The target is a thioesterase superfamily protein from Oscillospiraceae.

Target sequence: MENTAVTSGTQEKAALAGRTPSESMAIMTELILPAQANLLGNLQGGQLMHYMDIAGALTCRRHSGHEVATVTVDRIEFRYPIHVGEVVTVTSKLVWVGRTSMKVRIVVGTEDFKTHQSKLTNTAYFTFVALDETDRPVMVPPLLPQTEQEKKDFEHEQEKYEARKRK

Starting binder: MPYVEVYFKELDDPKSAEELIKKLAKLKADVDYEVDDDDDDGYRFKVHVKNKKQMFKVIKLIMEFATVKNIGGTVIEFFDD

The predicted pose of the binder on its target:
């Protein structure tokens, strides 16, 4: 049995297979310590923004299979401060994917471990770009929305992207 | 011209608004802002930024300001035009 010729194995000839929003979802849980707080005992805004960035990057790395860079912070809603001793949950999920770029929705909440009630503290949207080994933008798999809400979110974000491009 | 717009629903103190303007001036951001005259509407700022590096710095500064002043009901949005 002779060795069958192996074609050059690193070149992709077909379009990338799509991935669902749930396949790349990221959840981070952090206990807020005094070193991370301002003088009021509130989580520093820069540290919160960093947690959001990490969670978004994790989602985008999972989806693309590449390193990523943050391109923009499109929107942040700040509802309540977060206090030392609270546990925060940062959830990141894709809402839209372009050719090389990815937009995530990030939801931040705190938990009251005694009552099991949660409080929504922030919602944010970040845009990332996938990068190859030479730090140039690289194509990412398409997003495959599954639920009706995911399809609506994708369509809404696609319309916003197209409107921005026409301006 | 790209800009960051921020709405502070619960900021009702002119001195705190002036403090934010001074901090933004140190970033060499051109601040163009509007004050709602309705007691319930808070403050709205439009901050012109020259590039995305300045955008990140402005947003981070606003986030720190909101946490230091304990201000809820804040919406920060970037417009790339």
């Amino acid at each position: 049995m002779e060795n069958t010729a192996v074609t050059s194995g690193t070149q992709e000839k077909a379009a990338l297979a799509g991935r669902t929003p749930s396949e790349s979802m990221a959840i981070m849980t952090e206990l807020i310590l005094p070193a991370q707080a301002n003088l009021l005992g509130n989580l520093q805004g820069g540290q919160l923004m960093h947690y959001m960035d990490i969670a978004g990057a994790l989602t985008c790395r999972r989806h693309s299979g590449h390193e990523v860079a943050t391109v923009t912070v499109d929107r942040i809603e700040f509802r309540y401060p977060i206090h030392v001793g609270e546990v925060v949950t940062v959830t990141s999920k894709l809402v839209w994917v372009g050719r090389t770029s990815m937009k995530v929705r990030i939801v931040v909440g705190t938990e009251d471990f005694k009552t099991h009630q949660s409080k929504l503290t922030n919602t944010a949207y970040f845009t990332f770009v996938a990068l190859d080994e030479t730090d140039r933008p690289v194509m990412v798999p398409p997003l495959l929305p599954q639920t009706e809400q995911e399809k609506k979110d994708f369509e809404h974000e696609q319309e916003k992207y197209e409107a921005r491009k026409r301006k | 011209m790209p800009y960051v717009e921020v709405y502070f629903k619960e900021l009702d103190d002119p001195k705190s608004a002036e403090e934010l303007i001074k901090k933004l001036a140190k970033l060499k951001a051109d601040v163009d802002y509007e004050v709602d005259d309705d007691d319930d509407d808070g403050y709205r700022f439009k901050v012109h930024v020259k590039n995305k590096k300045q955008m990140f710095k402005v947003i981070k500064l606003i986030m720190e300001f909101a946490t230091v002043k304990n201000i809820g009901g804040t919406v920060i949005e970037f417009f790339d035009d």

Every structure and every change in binding described here is a computational prediction, not a measurement.

What does E77H do in the binder's fourth strand? Predicted binding is greatly reduced. Glutamate forms a salt bridge with the target's R75, whereas histidine only rests against it, so the missing negative charge is a likely cause. The binder's E64 also loses a hydrogen bond to the target's G46. The starting design remains the incumbent, the best so far.

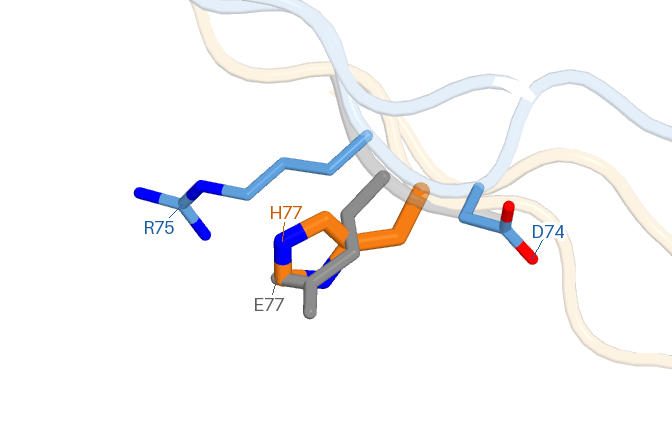
E77H beside the target's D74 and R75, with the old side chain gray, the new one orange and target residues blue. In every panel, a dashed line is a polar contact in that particular model; the discussion ignores those that don't recur across predictions.

How does K52F fare in the binder's second helix? Predicted affinity decreases, and lysine stays. Both side chains lie against the target's V71 and T72, so the contacts offer little explanation. A flexible chain with a polar tip may suit this spot better than a rigid ring.

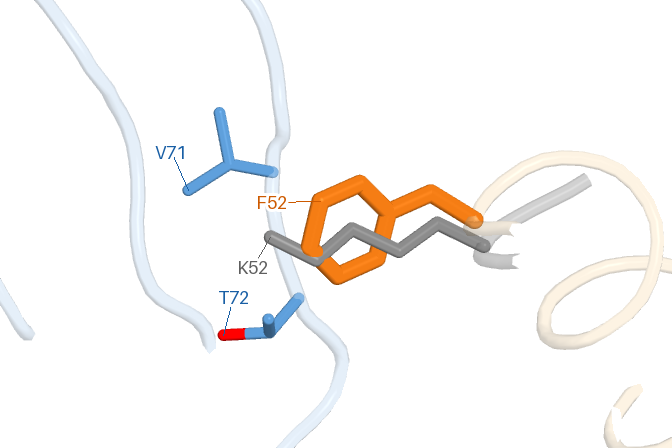
K52F with the target's V71 and T72.

What about I59T, further along that helix? Predicted binding is essentially unchanged. Threonine touches the target's M49 and V73 just as isoleucine does, suggesting that a smaller branched residue can cover this greasy patch. With nothing gained, the incumbent stands.

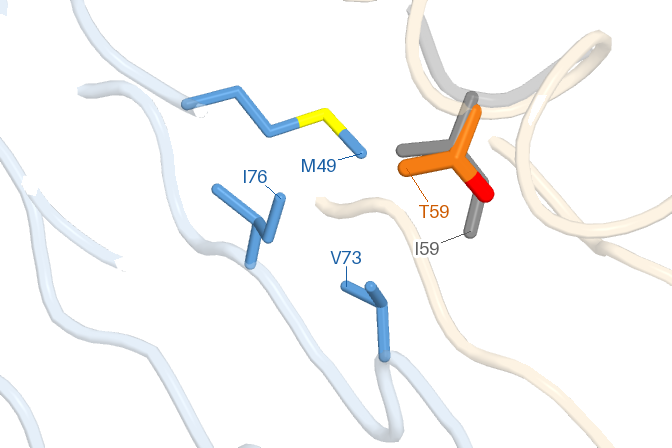
I59T with the target's M49, V73 and I76.

What happens with F56L/K60S/I76T? Predicted affinity falls sharply, and no reliable bound arrangement emerges. In the incumbent, the binder's F56 covers the target's T70, T72 and V73, its K60 meets G46, and its I76 pairs through the backbone with the target's own I76. Shrinking all three may remove too much support, but we cannot single out one edit.

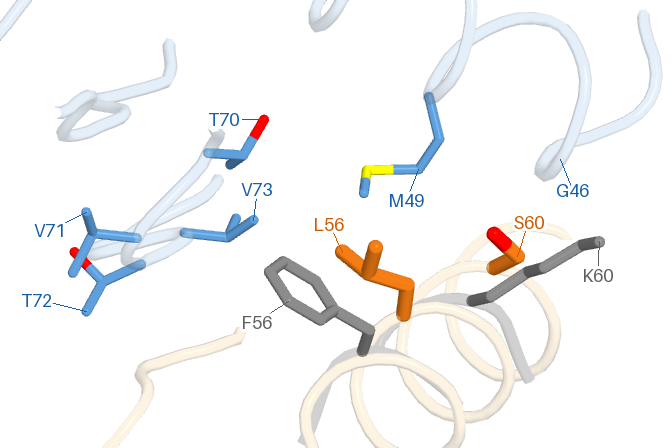
F56L and K60S with the target's G46, M49 and T70 to V73.

How does the binder respond to A66Y? It is predicted to bind more weakly. Alanine in the second helix only grazes the target's F78, while tyrosine settles against it, and the binder's N70 reaches the target's P81. These added contacts do not account for the loss, and alanine is retained.

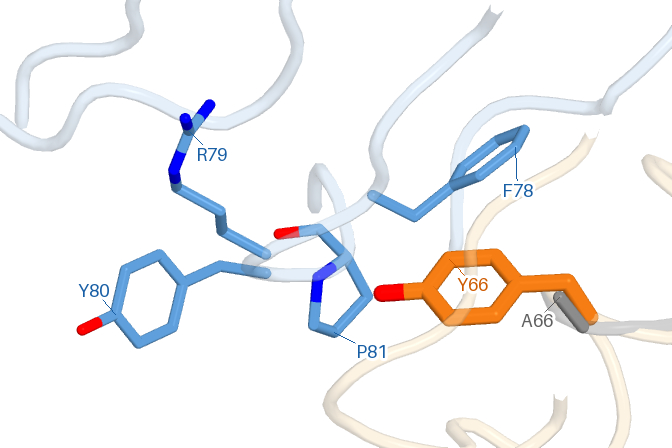
A66Y with the target's F78, R79, Y80 and P81.

And M63W, in the same helix? Predicted binding is much reduced. Methionine nestles among the target's G45, L48, I76 and F78, and tryptophan adds M49 and M52. However, the binder's E64 and T67 lose hydrogen bonds to the target's G46 and N38, respectively. The bulky ring may wedge its neighbors out of place.

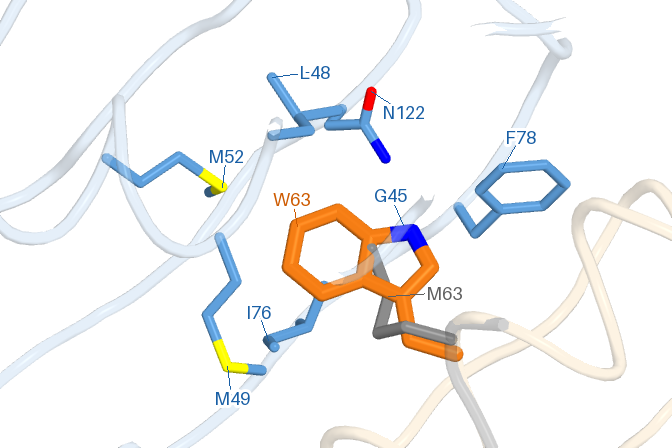
M63W among the target's G45, L48, M49, M52, I76, F78 and N122.

Where does M55Y take us? Predicted affinity decreases steeply. Tyrosine preserves this helix position's contact with the target's T72 and adds a hydrogen bond to the backbone of V73, but the binder's K52 slips off the target's V71. Perhaps accommodating the ring costs more than the bond returns.

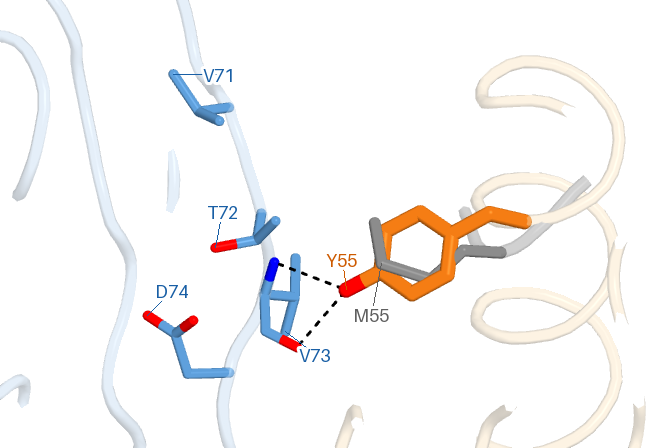
M55Y with the target's V71, T72, V73 and D74.

What comes of A66R/I76L/E77S? The design is predicted to bind far more weakly, and the model cannot place it with confidence. Serine cannot supply the salt bridge to the target's R75, which echoes the first round. Yet the arginine introduced near the target's F78, or the leucine in the pairing strand, could also contribute.

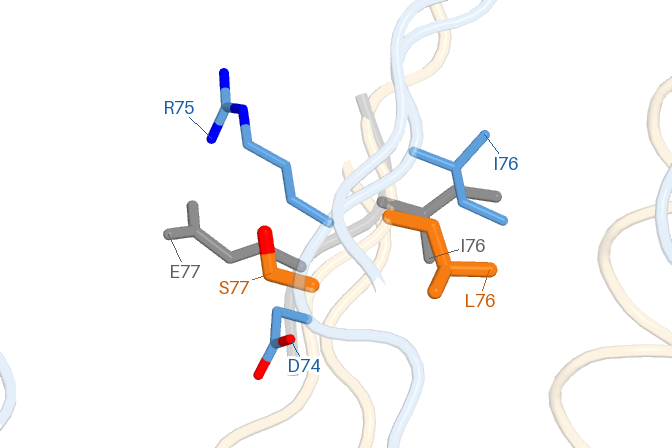
I76L and E77S with the target's D74, R75 and I76.

How about E64M/T67I/I76E? Predicted binding is heavily reduced, with no trustworthy docked structure. Methionine cannot reproduce glutamate's hydrogen bonds to the backbone of the target's G45 and G46. Meanwhile, isoleucine replaces a threonine beside the target's N38 and N42, and a charge arrives opposite its hydrophobic I76. Any of these could hurt, and the starting design is still the incumbent.

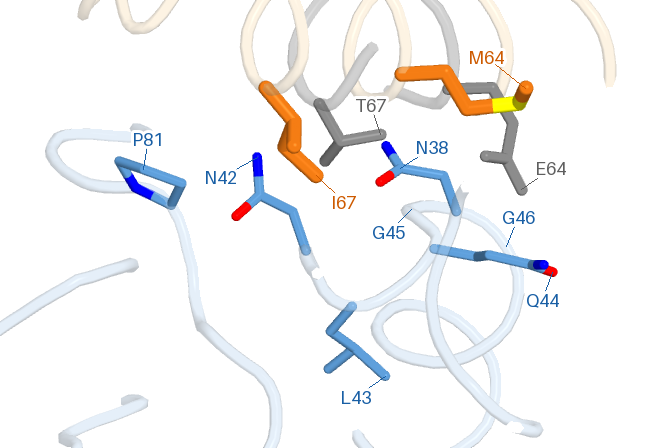
T67I and E64M with the target's N38, N42 to G46 and P81.

What does V68E bring to the second helix? Predicted binding is improved, and this design becomes the incumbent. Like valine, glutamate only brushes the target's N38 and L40. The visible gain lies elsewhere, in a backbone hydrogen bond between the binder's G73 and the target's R79. The effect may be indirect, through a small adjustment in how the strands meet.

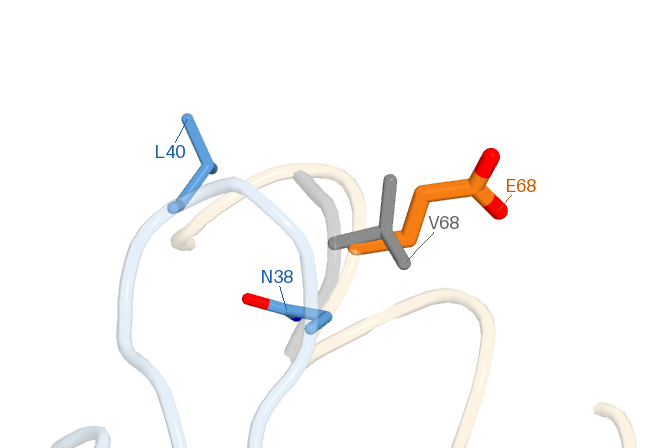
V68E near the target's N38 and L40.

With E68 in place, what does M55Y/K60M/G73I do? Predicted affinity drops a long way. Tyrosine again bonds to the backbone of the target's V73, and methionine touches G46 and M49, but isoleucine loses glycine's backbone bonds to the target's F78 and R79. Frayed strand pairing is a plausible cause, although M55Y is already costly alone.

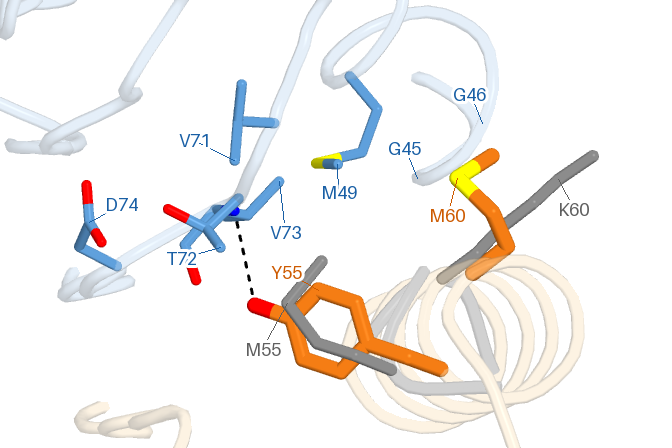
M55Y and K60M with the target's G45, G46, M49 and V71 to D74.

What does the next round show for M63V? The binder is predicted to bind more weakly. Valine touches the target's G45, M49 and F78 but no longer reaches L48 and I76. Taken with the tryptophan result, this suggests a pocket that needs methionine's reach without extra bulk.

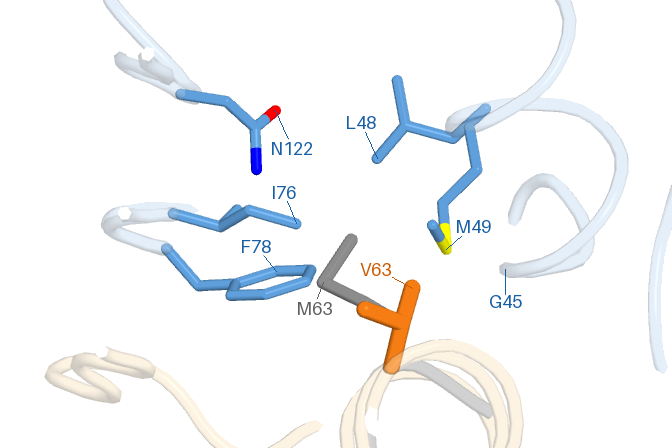
M63V among the target's G45, L48, M49, I76, F78 and N122.

What follows from the charge reversal E64R? Predicted binding is reduced. Glutamate lies against the target's Q44 and G45 and hydrogen-bonds to the backbone of G45 and G46, while arginine hardly makes contact. Backbone NH groups at the start of a helix welcome a carboxylate, which probably explains the preference here.

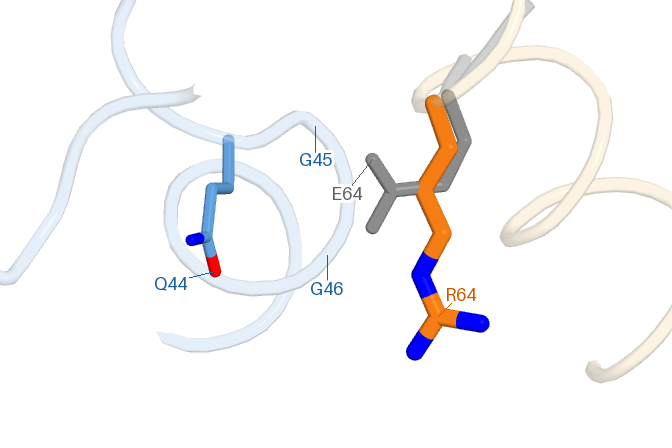
E64R with the target's Q44, G45 and G46.

How does G73D/V75Q/D80Y turn out? There is a large decrease in predicted affinity. Aspartate keeps the backbone bonds to the target's F78 and R79, but glutamine largely gives up valine's contact with the target's E77. Tyrosine, in the binder's tail, gains a contact with the target's R164. Poorer packing along the strand may matter, though these edits cannot be separated.

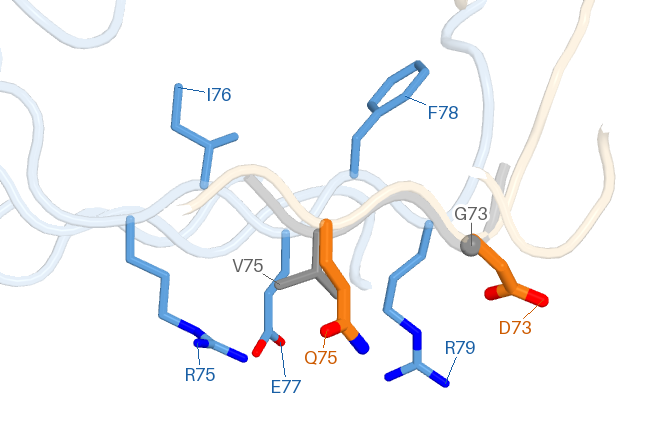
G73D and V75Q with the target's R75 to R79.

What about E77Q, which keeps the shape and removes the charge? Predicted affinity decreases. Glutamine still touches the target's R75, but a hydrogen bond replaces the salt bridge. Since histidine also loses ground, the charge itself appears to matter, and glutamate stays.

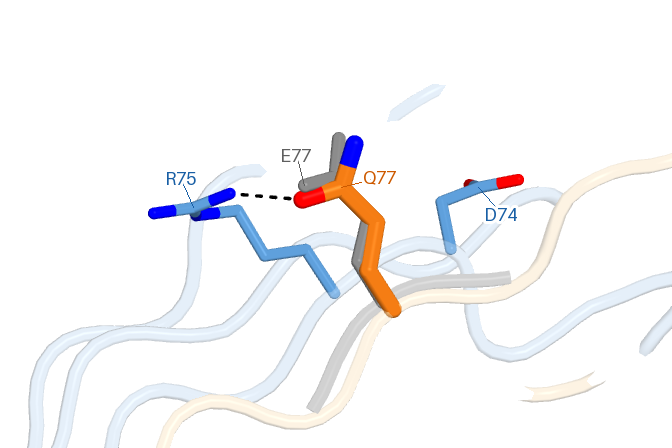
E77Q with the target's D74 and R75.

What is the effect of M1S/M55Q/I71L? The design is predicted to bind more tightly, and all three edits enter the incumbent. Glutamine keeps the contact with the target's T72 and hydrogen-bonds to the backbone of V73, as tyrosine does, but with a slimmer side chain. In the binder's loops, residue 1 still has no lasting target contact, and residue 71 still only skims the target's F78. The binder's N70 gains contact with the target's P81, while its T67 loses backbone bonds to N38 and N42. Glutamine is an appealing explanation, but it is never tested alone.

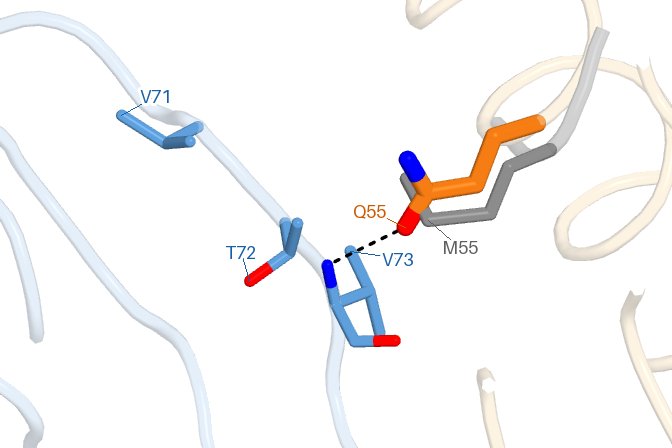
M55Q with the target's V71, T72 and V73.

And what does I59V do? Predicted binding stays about the same, so isoleucine remains. Valine preserves the contacts with the target's M49 and V73. As with threonine, a shorter branched side chain seems sufficient.

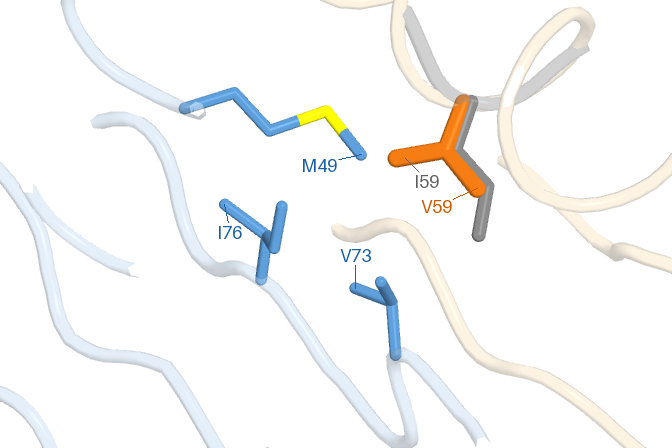
I59V with the target's M49, V73 and I76.

The best design overall carries M1S/M55Q/V68E/I71L and is predicted to bind far more tightly than the start.

Final binder: SPYVEVYFKELDDPKSAEELIKKLAKLKADVDYEVDDDDDDGYRFKVHVKNKKQQFKVIKLIMEFATEKNLGGTVIEFFDD

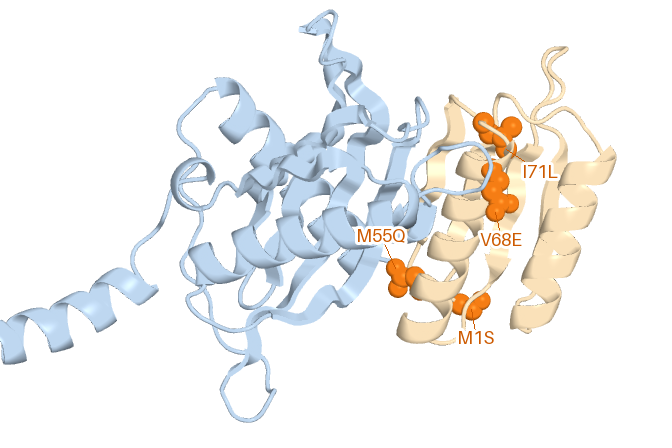
The whole final complex, with the target pale blue, the binder pale orange and side chains that differ from the start as orange spheres.

So what does this target want? The predictions favor a binder strand that pairs with its exposed strand, with binder G73, T74, I76 and F78 making backbone bonds to target F78, I76 and D74. Along that strand, binder V75 packs against target E77, and a negative charge at binder position 77 meets target R75. In the final model, binder D80 also forms a salt bridge with target R164.

On the binder's helix, they favor methionine at 63 for the pocket by target G45, L48 and I76, and glutamate at 64 for the backbone of G45 and G46. Binder F56 covers target T70 to V73, though it is never varied alone, and position 59 accepts isoleucine, valine or threonine. Lysine at 52 and glutamate at 68 are preferred, as is glutamine at 55 in the company of its two partner edits.

The predictions argue against aromatic replacements at binder positions 52, 55, 63 and 66, shortening residue 63, and removing the negative charge at 64 or 77. Here, a side chain's fit and charge appear to matter more than how much of the target it touches.